Target, a STAS domain-containing protein from Geovibrionaceae: MDIRAVDGRTIEITGNIKSLDDYDEIKNVSQSLVAKGADHITFNVLDSLSMVSSVIGYLIKLINVDNITIQVNVWDDRLYNLLDQLNLIELFNVHRK

Starting antibody Fv, numbered sequentially along each chain: VH: QVQLVQSGAEVKKPGSSVKVSCKASGGTISNDFISWVRQAPGQGLEWMGWIIPLLGLANYAQKFQGRVIITADESSNTAYMELNSLKSEDTAVYYCAKMGGGDDDDDDDDFFVGLDIWGQGTMVTVSS VL: DIVLTQTPLSLPVSLGDQASISCRSSQSLPESRSIKTFHWYLQKPGQSPKLLIYKASNRFSGVPDRFSGSGSGTDFTLKISRVEAEDLGVYFCSQLVQIMRTTFGAGTKLELK

A model of the two together, with the target as the first chain:
């Protein structure tokens, strides 16, 4: 998985979100934006077909504990279906691309 | 395959607390959702909450908010449910259960199929 | 909160009968999501609950083909074409709701007449 902040409120993710290292990278980049004053993060998830439970849990924490609004843009329908079957589409503000 | 083994039956006095363990074997549960579900004698199933053990992140049913604490010890591959201020109405079998994968290999449709692996249950009796 | 209402609560049968169990949700999800989040469990006497049907209609591993599930939106049905003794027990419907929370129906006890 590769990750970068494309601006002060947008993160781009390529490759599959599948490991604990992927969780750590997403957390670190997200926390960097929050530390710089972001109150919203858009995640552009270009390639991932899945999302491990630690990343799902981190996004829930961002929203419910840290009071950050998010949008998750998904390019792969398999990831959309995973989030839909967990009833997370509205919470994560998921948009198909 | 993952198996969930729970701690033994307990008898408690009203006003005390109980902590039930749920140890996994045959795989790690650190990246899973582990739910706790209870069943009073002759009654239905009641969902109490879940935990993601890696994060220590828990979510609770409103009925149990403030009385239940769900935790995990990643190093021992074990989840815990603690219920405080016990009442006679808390007499029940307490189950842990893992949310997990389906039958097979149709990748995206089978990621999360409900509570597919259950512990054997722990009877907790609250009596004076 | 979503409430699941099962009917009947008790279903007396003779072996070989067809059985039908209904579960109705108090709120509708989008139709496709309503299916993906809905499951059936069976608890046989003295045992833990076990997953029976997932995503409304898919039989879990080892479940005989006499079990079938159907439905969408707010109305779901479990059918057993010919009841066998091993099918006796309590059937629970469930739905995964917001923030991956689970709700259960009250259960339907399938028992001999």
């Amino acid at each position: 998985m590769d990750i970068r902040a494309v601006d002060g409120r947008t993160i781009e993710i390529t490759g599959n979100i599948k490991s604990l290292d992927d969780y750590d990278e997403i957390k670190n980049v997200s926390q960097s934006l929050v530390a710089k004053g972001a109150d919203h993060i858009t995640f552009n998830v270009l390639d991932s077909l899945s999302m491990v439970s630690s990343v799902i849990g981190y996004l829930i924490k961002l929203i419910n504990v840290d009071n950050i609004t998010i949008q998750v843009n998904v390019w792969d329908d398999r990831l959309y279906n995973l989030l839909d079957q967990l009833n997370l589409i509205e919470l994560f503000n998921v948009h198909r691309k | 395959q993952v198996q969930l083994v729970q701690s033994g039956a307990e008898v408690k006095k009203p006003g005390s607390s109980v902590k039930v363990s749920c140890k996994a074997s045959g795989g790690t549960i650190s990246n899973d959702f582990i739910s706790w579900v209870r069943q009073a004698p002759g009654q239905g199933l009641e969902w109490m909450g879940w935990i993601i053990p890696l994060l220590g992140l828990a979510n609770y049913a409103q009925k149990f908010q403030g009385r239940v604490i769900i935790t995990a010890d990643e190093s021992s591959n074990t989840a815990y449910m603690e219920l405080n201020s016990l009442k006679s109405e808390d007499t029940a079998v307490y189950y842990c259960a893992k949310m997990g994968g389906g039958d097979d290999d149709d990748d995206d449709d089978d990621f999360f199929v409900g509570l597919d692996i259950w512990g054997q249950g722990t009877m907790v009796t609250v009596s004076s | 909160d979503i409430v699941l209402t099962q009917t009947p609560l008790s279903l007396p049968v003779s072996l070989g009968d067809q059985a039908s169990i209904s579960c109705r949700s108090s709120q509708s999800l989008p139709e496709s999501r309503s299916i993906k989040t809905f499951h059936w469990y069976l608890q046989k006497p003295g045992q833990s609950p076990k997953l029976l049907i997932y995503k409304a209609s898919n039989r879990f591993s080892g479940v005989p083909d006499r079990f079938s599930g159907s439905g969408s939106g707010t109305d779901f049905t479990l059918k057993i074409s010919r009841v066998e003794a091993e099918d006796l027990g309590v059937y629970f419907c469930s739905q995964l709701v917001q923030i991956m929370r689970t709700t259960f129906g009250a259960g339907t006890k399938l028992e001999l007449k």

The site was mostly helical. Heavy-chain CDR-H1 and CDR-H2 lay against the target's Ser53 to Ile60, while CDR-H3 and the light chain met the target's Asn81 to Glu90. No mutant was made or assayed, and all structures and binding effects are predictions. Each mutant was compared with the template, meaning the best design up to that point.

Changing heavy-chain leucine 57 to lysine and light-chain glutamine 98 to asparagine seemed to hurt predicted binding badly. Heavy-chain Leu57 had rested on the target's Gly57, and light-chain Gln98 had only grazed the target's Asn87. The mutant could not be placed reliably, and the template was kept. A charged side chain may suit the exposed helix backbone at a glycine poorly.

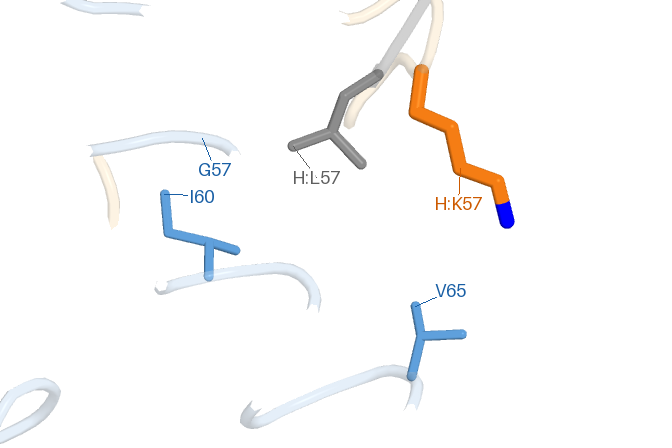
Heavy-chain leucine 57 to lysine on the template's pose, near target Gly57, Ile60 and Val65, with the old side chain gray, the new one orange and target residues blue. Throughout, dashed lines are the polar contacts of just the one model drawn; the text goes by what most predictions agree on, which may be fewer bonds.

Substituting heavy-chain phenylalanine 111 to serine and light-chain valine 97 to glycine rendered the binder far more potent in the predictions. The phenylalanine had lain against the target's Ser50 and Leu82, whereas the serine just brushed Gln85. Where the valine had made little contact, the glycine formed a backbone hydrogen bond to the target's Asn87. Heavy-chain Phe33 also reached target Ile56, and light-chain Ile99 reached target Leu91. Shedding bulk may have let the loops settle closer. This mutant became the template.

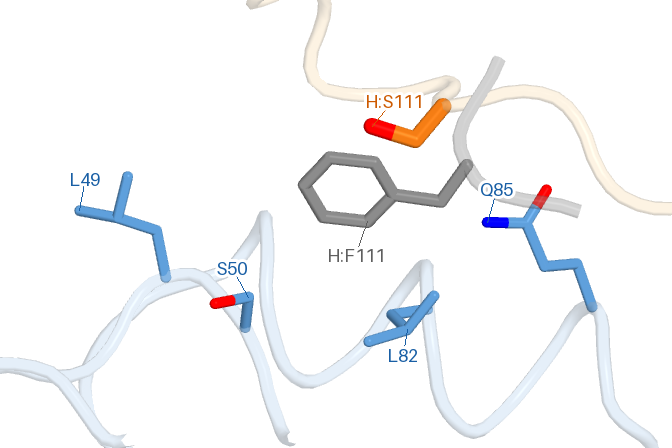
Heavy-chain phenylalanine 111 to serine, with target Leu49, Ser50, Leu82 and Gln85.

For heavy-chain aspartate 107 to tyrosine with heavy-chain valine 113 to serine, the computed effect was about neutral. The tyrosine met the target's Ser50, where the aspartate had held no lasting contact, but the serine gave up most of the valine's packing on target Gln85 and Leu86. Gain and loss may have cancelled, and the template stayed.

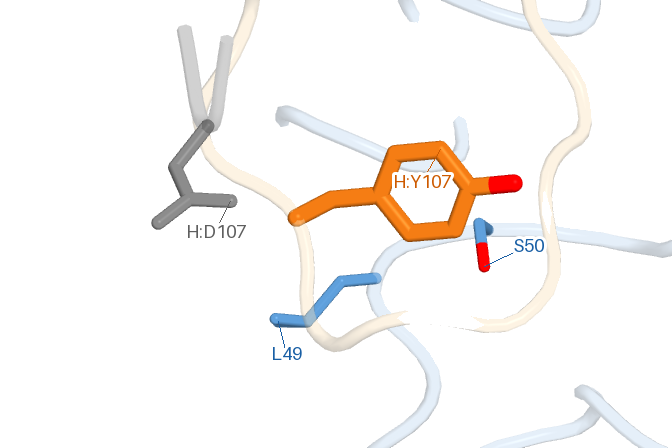
Heavy-chain aspartate 107 to tyrosine, with target Leu49 and Ser50.

Following heavy-chain isoleucine 52 to lysine and light-chain arginine 33 to valine, predicted binding was much weaker. The isoleucine had sat against the target's Ser53. The arginine had formed salt bridges with the target's Asp84 and Glu90, which valine cannot do. That loss is a plausible cause, although the mutant had no dependable pose to inspect. Neither substitution was kept.

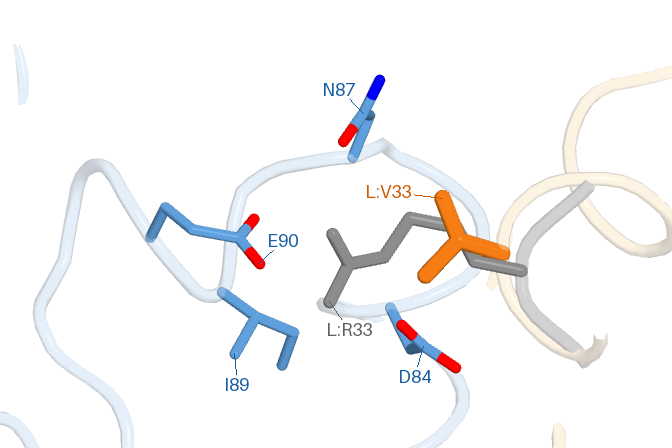
Light-chain arginine 33 to valine on the template's pose, with target Asp84, Asn87, Ile89 and Glu90.

Changing heavy-chain isoleucine 52 to leucine, leucine 54 to proline and leucine 57 to valine seemed very damaging to modelled binding. These CDR-H2 residues had touched the target's Ser53, Leu20, and Gly57 with Ile60, respectively. No trustworthy pose emerged, and the mutant was dropped. Proline may have distorted the loop, and valine has less reach than leucine.

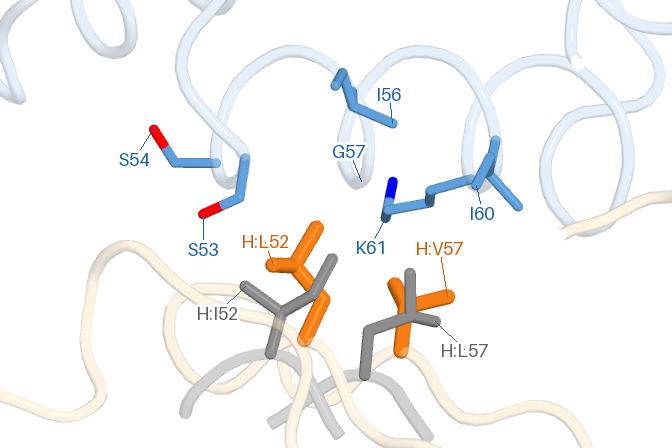
Heavy-chain isoleucine 52 to leucine and leucine 57 to valine, with target Ser53, Ser54, Ile56, Gly57, Ile60 and Lys61.

Substituting light-chain leucine 96 to glutamate and glycine 97 to isoleucine rendered the binder far less potent, as computed. Both original residues had hydrogen-bonded through their backbones to the target's Asn87, and the leucine had covered target Leu86. The mutant's placement was uncertain, but charge against a hydrophobic residue and bulk in a close-fitting loop were both possible liabilities. The template stood.

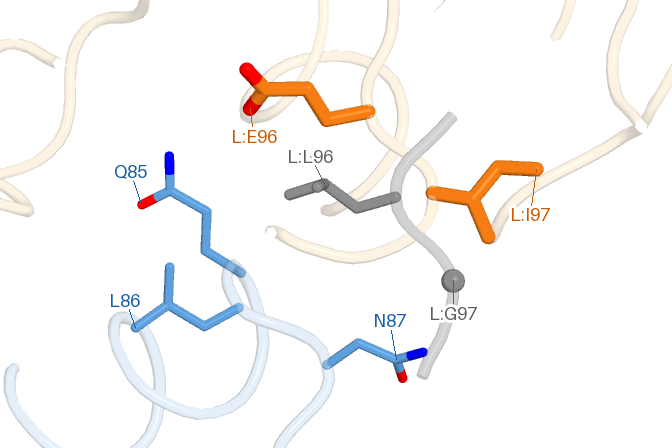
Light-chain leucine 96 to glutamate and glycine 97 to isoleucine, with target Gln85, Leu86 and Asn87.

For heavy-chain isoleucine 52 to phenylalanine, aspartate 107 to tyrosine and glycine 114 to alanine, the predicted effect was favorable. The phenylalanine extended the isoleucine's contact with target Ser53 to Ser54 and Gly57, small residues that leave room for a flat ring. Unlike the disengaged aspartate, the tyrosine nestled against the target's Ile56 and Leu82 and made a backbone-to-backbone hydrogen bond with Met51. Heavy-chain position 114 stayed clear of the target, and heavy-chain Asn31 lost its hydrogen bonds to target Ser54. The tyrosine had brought no net gain with its earlier partner, so its value may depend on context. All three substitutions entered the template.

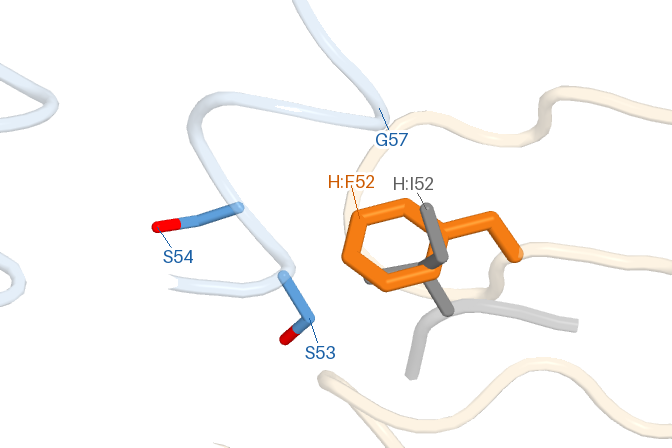
Heavy-chain isoleucine 52 to phenylalanine, with target Ser53, Ser54 and Gly57.

Following heavy-chain leucine 57 to valine, heavy-chain tyrosine 107 to aspartate and light-chain glutamine 98 to glutamate, binding was expected to be much weaker. The valine kept the target's Lys61 but lost Gly57 and Ile60, and the aspartate retained none of the tyrosine's contacts. The glutamate lost the glutamine's hydrogen bonds to target Asn87 and Glu90, perhaps because its side chain cannot donate them and repels Glu90. The mutant was discarded.

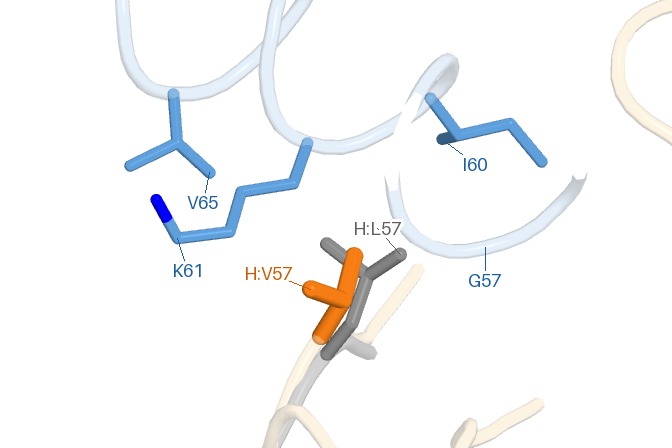
Heavy-chain leucine 57 to valine, with target Gly57, Ile60, Lys61 and Val65.

Changing heavy-chain serine 111 to threonine and light-chain isoleucine 99 to valine seemed to help predicted binding. The threonine lost the serine's backbone hydrogen bond to the target's Gln85, and the valine kept target Leu91 but no longer reached Ile60. Elsewhere, heavy-chain Asp106 came to rest against target Lys18. These contacts did not readily explain the gain. The mutant became the template.

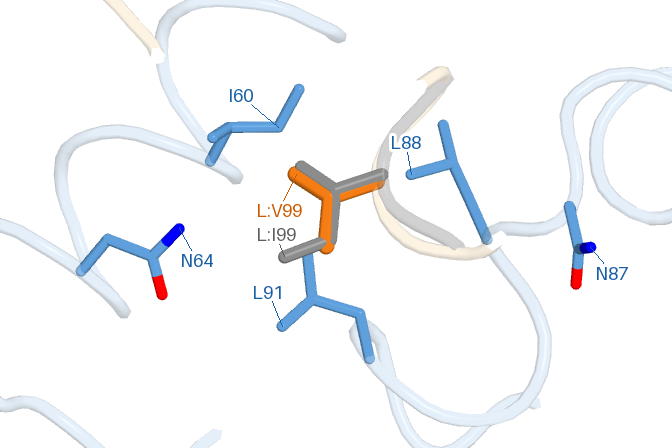
Light-chain isoleucine 99 to valine, with target Ile60, Asn64, Asn87, Leu88 and Leu91.

Substituting heavy-chain phenylalanine 33 to tyrosine and aspartate 109 to leucine rendered the modelled binder far less potent. The tyrosine traded hydrophobic packing on the target's Ile56 and Ile60 for hydrogen bonds to the backbone of Ser53 and Gly57. The leucine left target Arg78 and Asn81, polar neighbors that probably suited the aspartate. Heavy-chain Asp105 also lost its backbone hydrogen bond to target Ser53, and heavy-chain Asp106 left target Lys18. The template was retained.

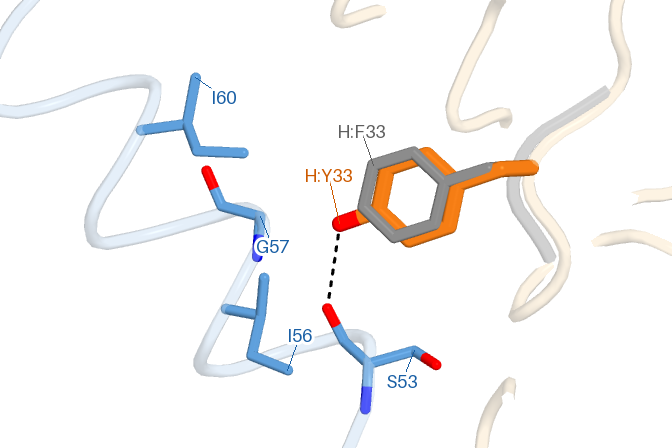
Heavy-chain phenylalanine 33 to tyrosine, with target Ser53, Ile56, Gly57 and Ile60.

For heavy-chain phenylalanine 52 to leucine with light-chain valine 99 to isoleucine, the computed effect was unfavorable. The leucine touched the target's Ser53 but not Ser54. The isoleucine regained target Ile60 while heavy-chain Phe33 lost it, suggesting competition for that surface. Heavy-chain Asp105 and Asp106 again lost their hold on target Ser53 and Lys18, and the mutant was set aside.

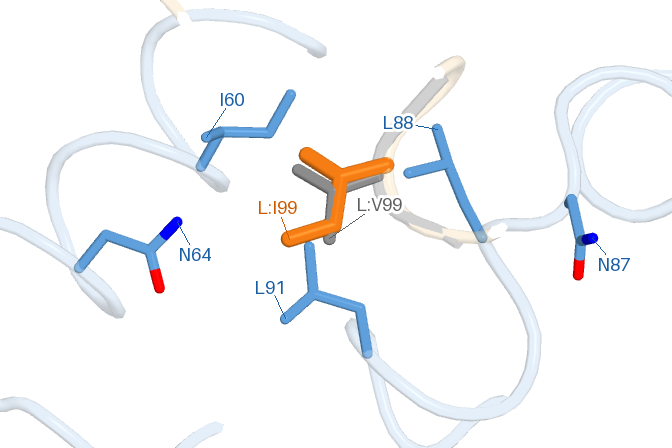
Light-chain valine 99 to isoleucine, with target Ile60, Asn64, Asn87, Leu88 and Leu91.

Following heavy-chain leucine 57 to isoleucine and light-chain threonine 37 to serine, predicted binding was weaker. The isoleucine met the same target residues as the leucine, but the serine, lacking threonine's methyl group, only skimmed target Gln85. Light-chain Lys36 lost its salt bridge to target Asp84, and light-chain Leu96 its hydrogen bond to target Asn87. The cost may therefore have fallen on the light-chain side. The template was unchanged.

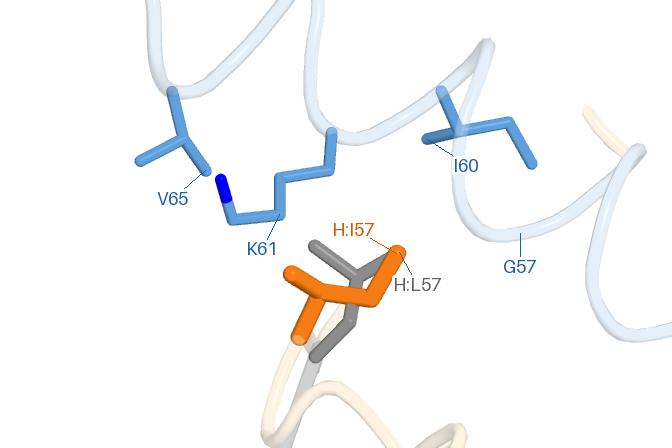
Heavy-chain leucine 57 to isoleucine, with target Gly57, Ile60, Lys61 and Val65.

Changing heavy-chain tryptophan 50 to phenylalanine and aspartate 109 to tyrosine seemed to hurt modelled binding severely. The smaller ring fell short of the target's Ile60, and the tyrosine found nothing to replace the aspartate's contacts with target Arg78 and Asn81. Heavy-chain Asp105 and Asp106 lost bonds too, suggesting that CDR-H3 had shifted. Neither substitution was carried forward.

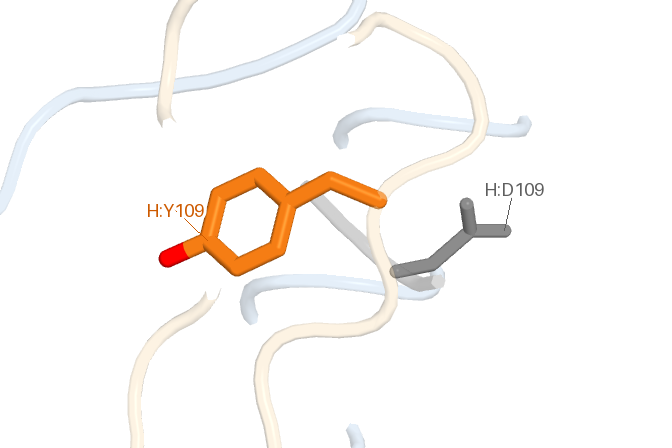
Heavy-chain aspartate 109 to tyrosine, with the template laid onto the mutant's pose and no target residue close enough to draw.

Substituting heavy-chain leucine 55 to tyrosine, heavy-chain aspartate 105 to arginine and light-chain glycine 97 to serine rendered the binder far less potent in the predictions. The tyrosine kept the leucine's contacts, adding the target's Lys61 and a hydrogen bond to Tyr23, and the serine made as little contact as the glycine. The arginine, however, lost the aspartate's packing on target Val52 and backbone bond to Ser53, while heavy-chain Asp106 left target Lys18 and Ser50. Disruption of CDR-H3 probably outweighed the added contacts, and the template remained.

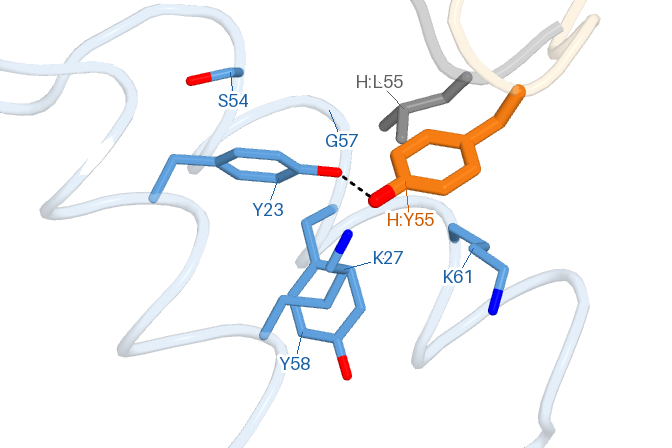
Heavy-chain leucine 55 to tyrosine, with target Tyr23, Lys27, Ser54, Gly57, Tyr58 and Lys61.

For heavy-chain leucine 57 to alanine with light-chain threonine 37 to leucine, the predicted effect was strongly unfavorable. The alanine was apparently too short to reach the target's Gly57, Ile60 and Lys61. The new light-chain leucine kept target Gln85 and added Asn87, but heavy-chain Asp105 and Asp106 lost bonds once more. The mutant was not kept.

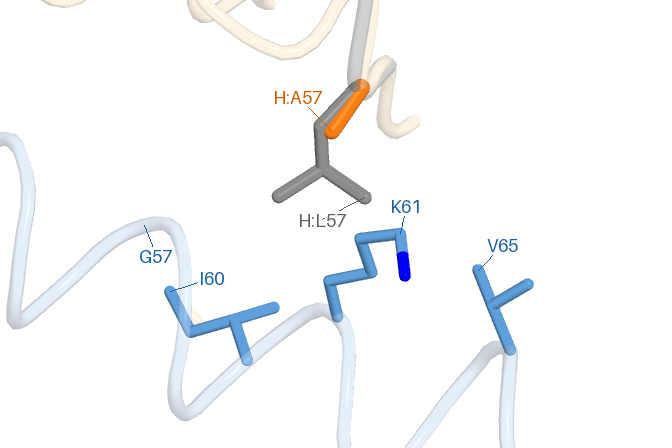
Heavy-chain leucine 57 to alanine, with target Gly57, Ile60, Lys61 and Val65.

The best design was the last template, which had a confidently modelled interface and far better predicted binding than the start. It differed by heavy-chain Phe52, Tyr107, Thr111 and Ala114 and light-chain Gly97 and Val99.

Final design: VH: QVQLVQSGAEVKKPGSSVKVSCKASGGTISNDFISWVRQAPGQGLEWMGWIFPLLGLANYAQKFQGRVIITADESSNTAYMELNSLKSEDTAVYYCAKMGGGDDDDYDDDTFVALDIWGQGTMVTVSS VL: DIVLTQTPLSLPVSLGDQASISCRSSQSLPESRSIKTFHWYLQKPGQSPKLLIYKASNRFSGVPDRFSGSGSGTDFTLKISRVEAEDLGVYFCSQLGQVMRTTFGAGTKLELK

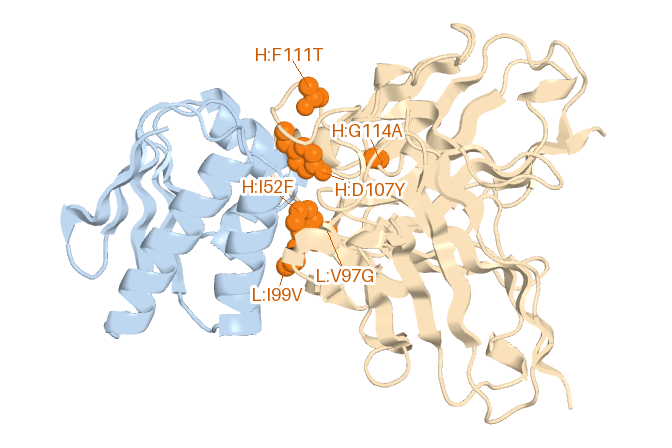
The final complex, with the target pale blue, the binder pale orange and side chains that differ from the start as orange spheres.

Substitutions always came in groups, so preferences at single positions are inferences. Over the target's Ser53 to Lys61 helix, the predictions favored hydrophobic cover from heavy-chain Phe33, Trp50, Phe52 and Leu57. In CDR-H3 they favored Tyr107 against target Ile56 and Leu82, a small residue at position 111, and aspartates at 105, 106 and 109, near target Ser53, Lys18 and Arg78 respectively.

On the light-chain side, they favored positive Arg33 and Lys36 facing the target's Asp84 and Glu90, Thr37 on target Gln85, and neutral Gln98 bonding to target Asn87 and Glu90. Light-chain Leu96, Val99 and Met100 covered the target's Leu86, Leu88 and Leu91, with a compact Gly97 in the same loop.

The predictions argued against putting charge into hydrophobic contacts, replacing heavy-chain Leu57, enlarging light-chain Gly97, and accepting a new local contact at the expense of the CDR-H3 backbone bond to the target's Ser53.